The head-to-tail stopper poses a mixed chemical problem: its site combines strand backbone, loops rich in aromatic residues and proline, and a polar stretch with acidic side chains. A binder has to cover the nonpolar surface without stripping polar groups of water and leaving them unpaired. Here the binder is an antibody Fv, numbered sequentially along each chain. All structures and binding outcomes are computed, and none is measured.

Target: MTFPAQFDVQYEKYRAGAKNAHGNAVDAWDPPVPRKVIGWGPPQSSQPEPKLAGHDREVVDIEVMVPPDWTSGHRDRITLPGEGITQQIGGVESTAGNPFGWVPGHIINVRRVDG

Starting design: VH: QVQLQESGPGLVAPSQSLSITCTVSGFSLARHIINWVRQPPGKGLEWLGMILRGGNVFYNSALKSRLSISKDNSKSQVFLKMNSLHTDDTARYYCARGGKYGMDYWGQGTTVTVSS VL: DIVLTQSPASLSASVGETVTITCRASGNIENGLAWYQQKQGKSPQLLVYYASNLADGVPSRFSGSGSGTQYSLKINSLQPDDFGSYYCQHYYDGITFGGGTKLEIK

The predicted pose of the binder on its target:
Amino acid sequence: MTFPAQFDVQYEKYRAGAKNAHGNAVDAWDPPVPRKVIGWGPPQSSQPEPKLAGHDREVVDIEVMVPPDWTSGHRDRITLPGEGITQQIGGVESTAGNPFGWVPGHIINVRRVDG
Amino acid sequence: QVQLQESGPGLVAPSQSLSITCTVSGFSLARHIINWVRQPPGKGLEWLGMILRGGNVFYNSALKSRLSISKDNSKSQVFLKMNSLHTDDTARYYCARGGKYGMDYWGQGTTVTVSS
Amino acid sequence: DIVLTQSPASLSASVGETVTITCRASGNIENGLAWYQQKQGKSPQLLVYYASNLADGVPSRFSGSGSGTQYSLKINSLQPDDFGSYYCQHYYDGITFGGGTKLEIK
Repeated sequence: MTFPAQFDVQYEKYRAGAKNAHGNAVDAWDPPVPRKVIGWGPPQSSQPEPKLAGHDREVVDIEVMVPPDWTSGHRDRITLPGEGITQQIGGVESTAGNPFGWVPGHIINVRRVDG
Repeated sequence: QVQLQESGPGLVAPSQSLSITCTVSGFSLARHIINWVRQPPGKGLEWLGMILRGGNVFYNSALKSRLSISKDNSKSQVFLKMNSLHTDDTARYYCARGGKYGMDYWGQGTTVTVSS
Repeated sequence: DIVLTQSPASLSASVGETVTITCRASGNIENGLAWYQQKQGKSPQLLVYYASNLADGVPSRFSGSGSGTQYSLKINSLQPDDFGSYYCQHYYDGITFGGGTKLEIK
């Protein structure tokens, strides 16, 4: 009777402080590794307003439901089957008192990455 | 405003299959979870399963082998199918919206009697 | 699997009395518990979520409490409309209902 984390995704940890050959800061990610999630879907809302997240108030395209022991951070990448590459906005949200809210434990807010 | 309504066969023979449709209005099926719950006559509530906003499905482990839940967001309909019926499957069957914190809106229920 | 045990199974009380219904979980459910009211011949209605928060439109004479494995629903100053069946439900690591408590008019 548990909500299994049974859906495989590809996860890439963002590497802060990466530099190119000229010593300039660049965005870099670790190689993809498989991880398991509970599910994903559009943000829950009683109205058609966009969900915003993170310091820069980015539009959330998808909420990813993750198990309680999940760790990840801002700008990490998650490739979701059928949705392509997404990037995490802000930190992991705890949904304390709402294992169905609609996830057991935690939500990651992500936006789609073109390309 | 928010409404859910179940429609089912009423009487079904043992060993046959049950199909129930939950039609919803007043909210987006794509943005909410739907639960199925049944209640045998004079008995308590039993959770059967749920379909998440994105279509992932979770089932009561005791019934999983006989259950199938699906939906059609464009028709605002959720479907429950149960195979290999027994007389013990006689119950009122409900669909209920999973709100932010629980099952906040319920249909009226539809009674299914499994009898030869 | 976590099992919910409600007590009492039935209860008779008069209008104006205060009653308490209990729900015991076989393992820690960390306040992942809801309460529902079902009046005779009607669908269940949500009363309480996350152990202690009242759902919209529920009178303040209802209150939920508890933690860990022990939870309670208290109804102060019973009204005629409060008679019916009450169910707890956990959603911590799955979904299960308690066996129910029937509250009857004395």

Binder residues are marked heavy or light, and unmarked residues belong to the target. Each trial modifies the reference, the best design so far.

Trial 1 makes the substitution light G94T, at a glycine that grazes M1, T2 and F3. The variant is predicted to bind more tightly and becomes the reference. The threonine only brushes F3, but heavy N56 now rests against W40, heavy F58 against Q6 and light Y92 against M1. The benefit may be indirect, perhaps from a stiffer loop.

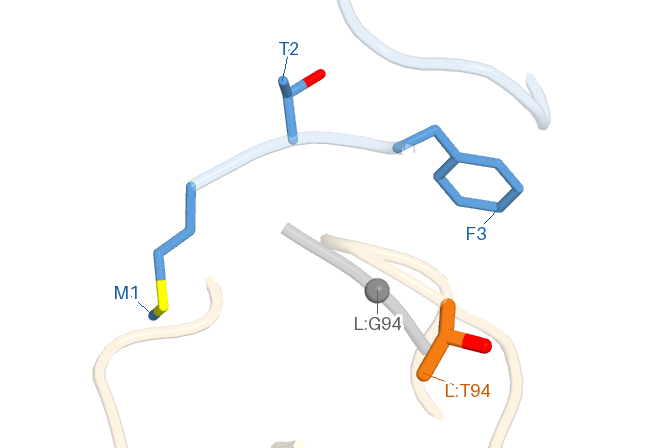
Light G94T near M1, T2 and F3, with the old side chain gray, the new one orange and target residues blue. Dashes in these pictures mark polar contacts in a single prediction; only those that persist from model to model count as bonds in the text.

Trial 2 combines heavy G54Y with light Y91N/D93F. Heavy G54 shares a backbone hydrogen bond with W40, light Y91 lies against W102, and light D93 skims T2, F3 and P4. This design scores far below the reference and is dropped. It has no reliable modelled placement, so its contacts cannot be read or the loss assigned to one substitution.

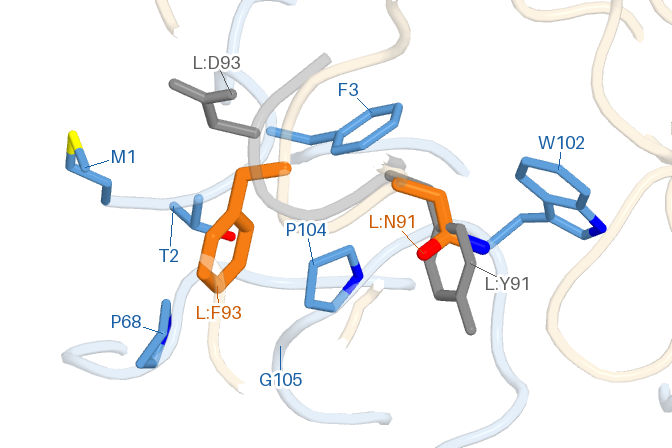
Light Y91N/D93F, laid onto the earlier design's pose, near T2, F3, W102 and P104.

In trial 3, heavy R53Y replaces an arginine that forms a salt bridge with E63 and a hydrogen bond to the P42 backbone. Predicted binding is about the same, and the arginine stays. The tyrosine covers G41, P42, Q44 and M65, and heavy K100 gains contact with G101, while heavy G54 loses its bond to W40. Added packing seems to offset the lost polar interactions.

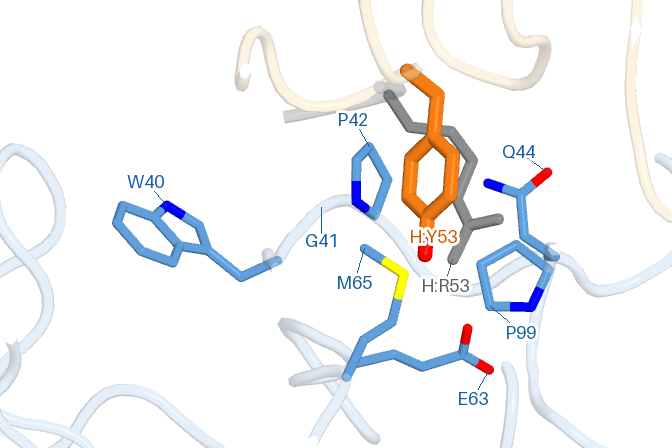
Heavy R53Y among G41, P42, Q44, E63 and M65.

Light I95R, in trial 4, changes an isoleucine that sits against F3. The variant is predicted to bind far more weakly and is discarded. No dependable pose emerges, but a plausible cause is the cost of burying a charge beside a phenyl ring.

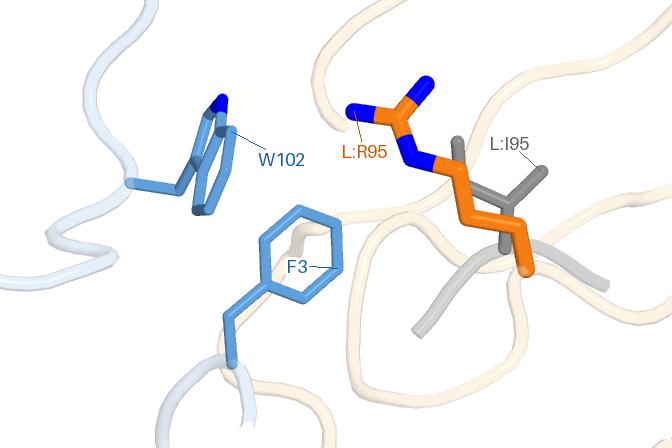
Light I95R beside F3 and W102.

Trial 5 tests heavy G54I alone, at the glycine whose backbone pairs with W40. It scores far below the reference, which keeps its glycine. The complex cannot be modelled with confidence, as with the variant carrying tyrosine here. This turn may lack room for a bulky side chain, or need backbone angles that favor glycine.

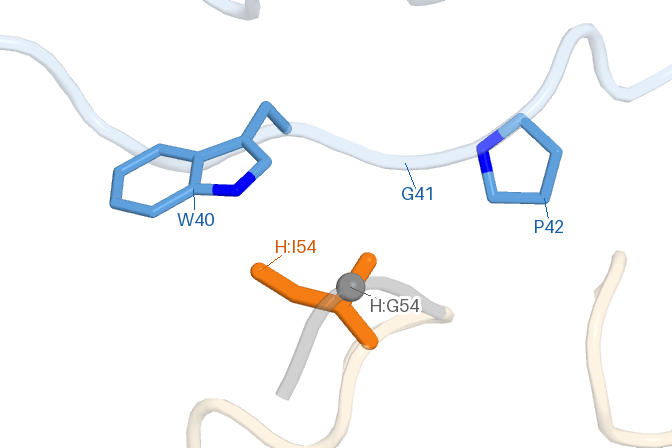
Heavy G54I next to W40, G41 and P42.

Trial 6 introduces heavy V57K/F58V/Y101M. Heavy F58 nestles among F3, P4, Q6, F7 and I38, whereas heavy V57 only grazes Q6 and F7, and heavy Y101 just reaches F100. Predicted binding is much weaker, and the set is dropped. The pose is too uncertain to give contacts. Removing the well-packed ring of heavy F58 is a likely cause, though it is not tested alone.

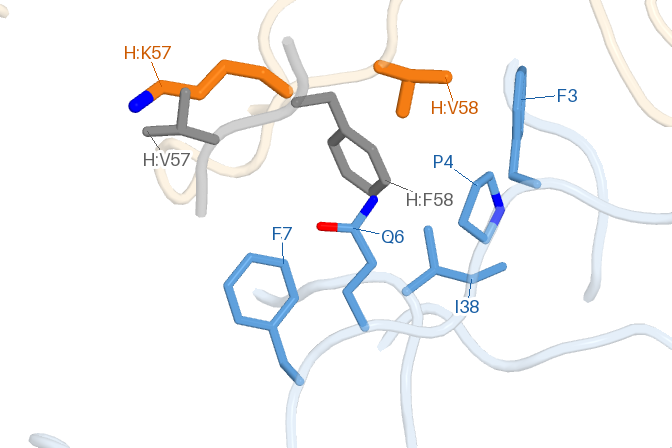
Heavy V57K/F58V near F3, P4, Q6, F7 and I38.

Trial 7 makes heavy N56Q/F58Y. The asparagine lies along F7, G39 and W40 and hydrogen-bonds to the W40 backbone, while the phenylalanine contacts F3, P4, Q6, F7 and I38. The pair scores above the reference and is carried forward. Heavy Q56 keeps the asparagine's contacts, and heavy Y58 retains most of the ring's packing while adding hydrogen bonds to the backbone of P4 and I38. Its hydroxyl probably helps by pairing with main-chain groups, although the glutamine may also contribute.

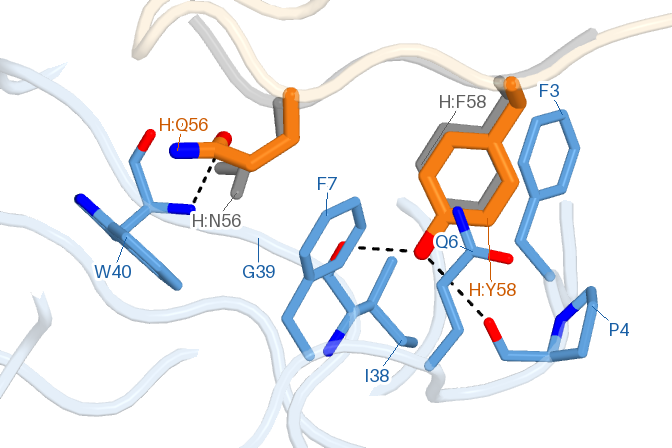
Heavy N56Q/F58Y with F3, P4, F7, I38 and W40.

Heavy V57I, in trial 8, alters a valine that hydrogen-bonds to Q6 through its backbone. The result scores level with the reference and is not kept. The isoleucine merely skims Q6 and F7; elsewhere, heavy R31 gains contact with P42 and light I95 loses F3. The extra carbon appears to find little to cover.

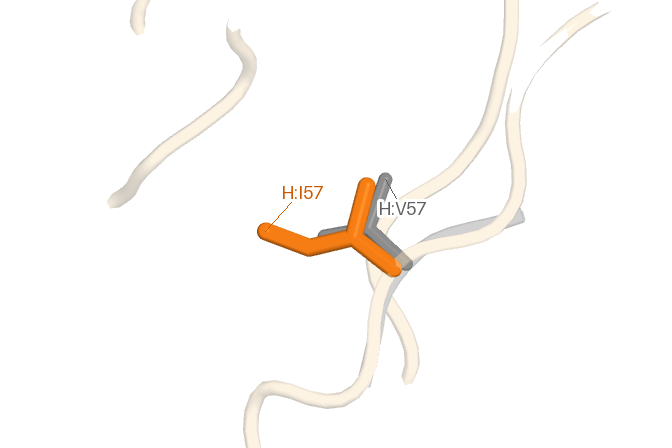
Heavy V57I, with no target residue close enough to be drawn.

Trial 9 brings in heavy G98Y/K100L. Both old residues brush Q44, and the lysine also grazes F100, G101 and W102. Predicted binding hardly changes, so the reference stands. Heavy Y98 settles against W102, while heavy L100 stays loosely beside the loop from N98 to W102. Heavy I33 gains F100 and heavy R53 bonds to the P42 backbone, but light I95 loses F3. The contacts do not explain why these additions bring no net gain.

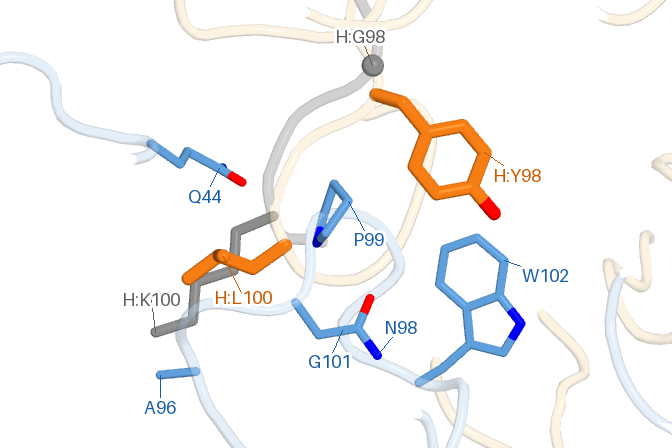
Heavy G98Y/K100L near Q44, N98, P99, G101 and W102.

Trial 10 pairs heavy G98L with light G32Y. The heavy glycine just reaches Q44, and the light one has no consistent partner. Predicted to bind more tightly, this design becomes the reference. Heavy L98 meets W102, as do heavy I33 and heavy M50, and light Y32 meets M1. Heavy R53 again bonds to the P42 backbone, and light I95 again loses F3. Greater nonpolar burial is a likely reason, but the shares of the two substitutions are unknown.

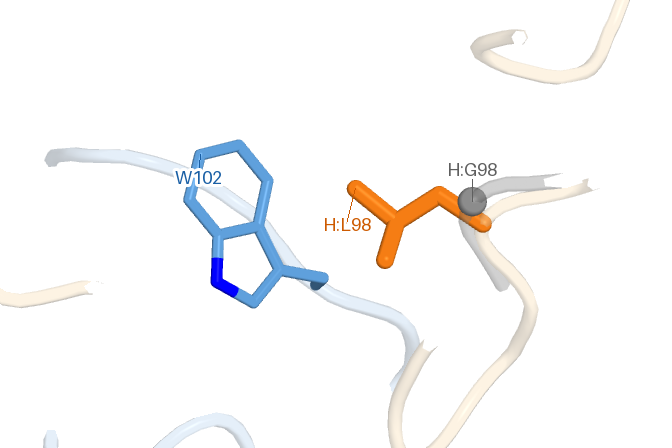
Heavy G98L beside W102.

In trial 11, light Y50W replaces a tyrosine with no persistent target contact. The variant scores on a par with the reference and is set aside. The larger ring reaches P99, apparently too peripheral a contact to matter.

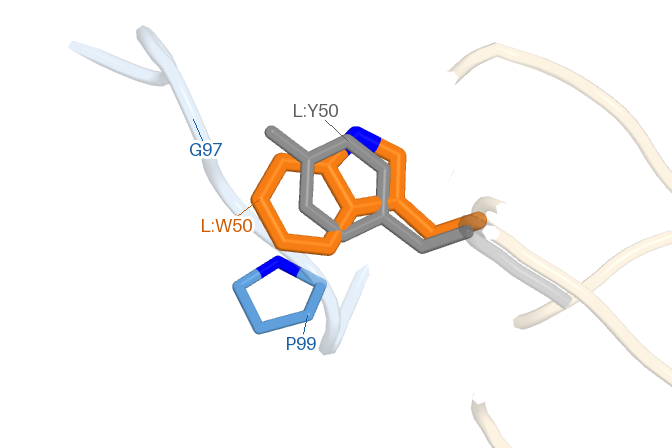
Light Y50W near G97 and P99.

Trial 12, heavy Y101F, removes the hydroxyl from another tyrosine without a steady partner. Predicted binding is essentially unchanged, and the tyrosine remains. The phenylalanine grazes P99 and F100, and light Y91 loses contact with M1. The hydroxyl seems neither to help nor to hinder.

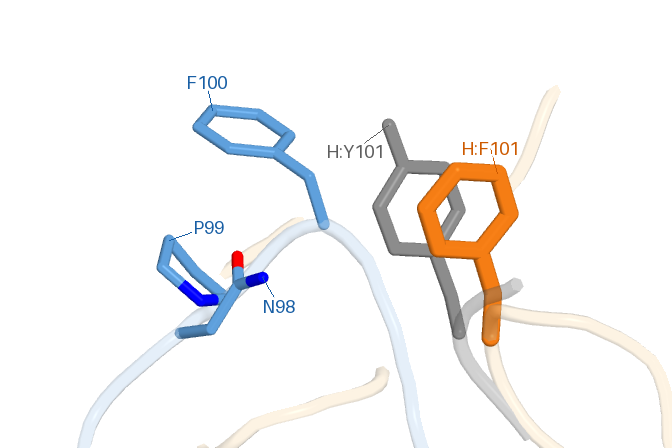
Heavy Y101F near N98, P99 and F100.

Trial 13 joins heavy A30R/H32N to light Y91V. Heavy A30 skims P42, heavy H32 skims Q44, and light Y91 rests against M1 and W102. The combination scores above the reference and replaces it. Heavy R30 lies along P42 and forms a salt bridge with E49, heavy N32 hydrogen-bonds to S45, and light V91 still contacts W102. Light Y32 shifts from M1 to P104, light Y92 moves its backbone pairing from T2 to F3, and heavy Y58 loses packing against P4. Charge pairing and a reseated light chain could each account for the gain.

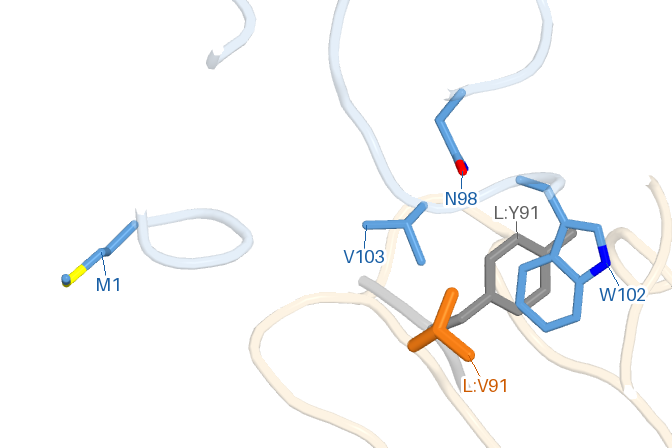
Light Y91V among M1, N98, W102 and V103.

Heavy N32I, in trial 14, replaces the asparagine bonded to S45. The variant is predicted to bind about as tightly, and the asparagine is retained. Isoleucine only brushes S45, which suggests that this hydrogen bond is not the main source of the preceding gain.

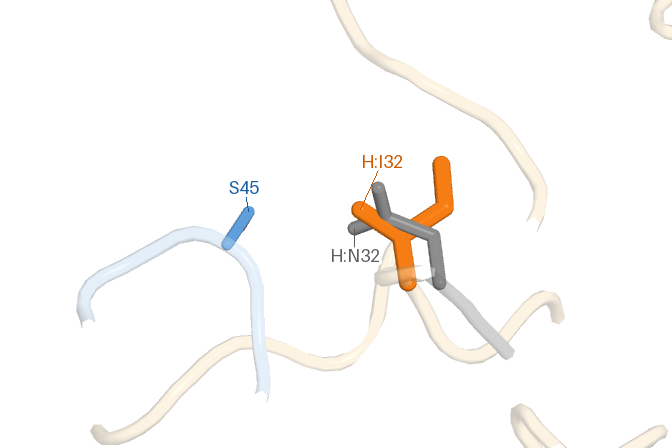
Heavy N32I beside S45.

Trial 15 combines heavy Y58K with light D93N. The tyrosine contacts F3, Q6, F7 and I38 and bonds to the backbone of P4 and I38; the aspartate grazes M1 through P4. This design scores far below the reference and is rejected. Lysine keeps the hydrogen bonds but not the packing, and light N93 remains marginal. Heavy R53 loses its bond to P42, and light Y92 its hold on T2 and F3. Together with trial 6, this suggests that the ring at heavy 58 matters, although neither trial isolates it.

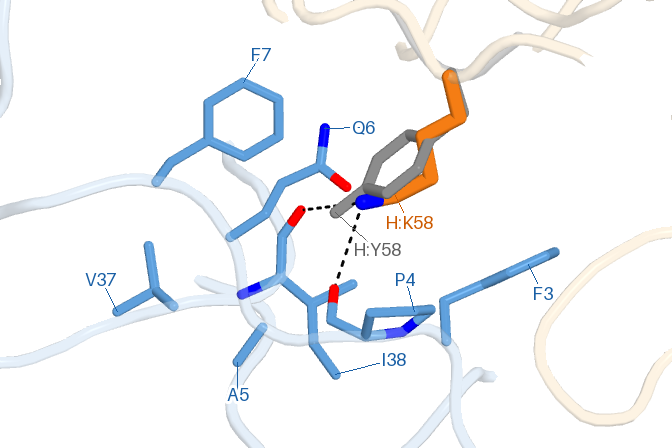
Heavy Y58K among F3, P4, Q6, F7 and I38.

The best design comes from trial 13 and is predicted to bind far more tightly than the start. It carries heavy A30R/H32N/N56Q/F58Y/G98L and light G32Y/Y91V/G94T, and its interface is modelled with confidence.

Final design: VH: QVQLQESGPGLVAPSQSLSITCTVSGFSLRRNIINWVRQPPGKGLEWLGMILRGGQVYYNSALKSRLSISKDNSKSQVFLKMNSLHTDDTARYYCARLGKYGMDYWGQGTTVTVSS VL: DIVLTQSPASLSASVGETVTITCRASGNIENYLAWYQQKQGKSPQLLVYYASNLADGVPSRFSGSGSGTQYSLKINSLQPDDFGSYYCQHVYDTITFGGGTKLEIK

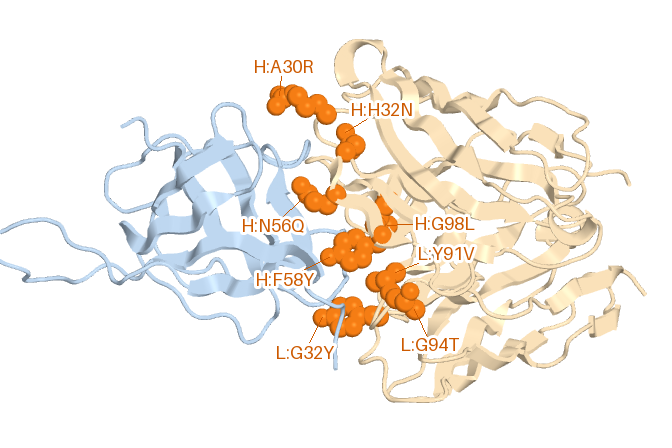
The whole final complex, with the target pale blue, the binder pale orange and side chains that differ from the start as orange spheres.

The predictions favor a binder that fits closely along I38 to W40: glycine at heavy 54, an amide at heavy 56 and an aromatic ring at heavy 58, where tyrosine can both cover F3 and F7 and bond to backbone. Arginines at heavy 30 and 31 pair with E49, and another at heavy 53 pairs with E63, though tyrosine does about as well there. Nonpolar and aromatic side chains suit the loop from F100 to P104, as at heavy 33 and light 32, 91 and 92. Threonine is favored over glycine at light 94.

The single substitutions tried at heavy 32, 57 and 101 and light 50 make little predicted difference. The changes to avoid are bulk at heavy 54, arginine at light 95 beside F3 and, probably, loss of the ring at heavy 58.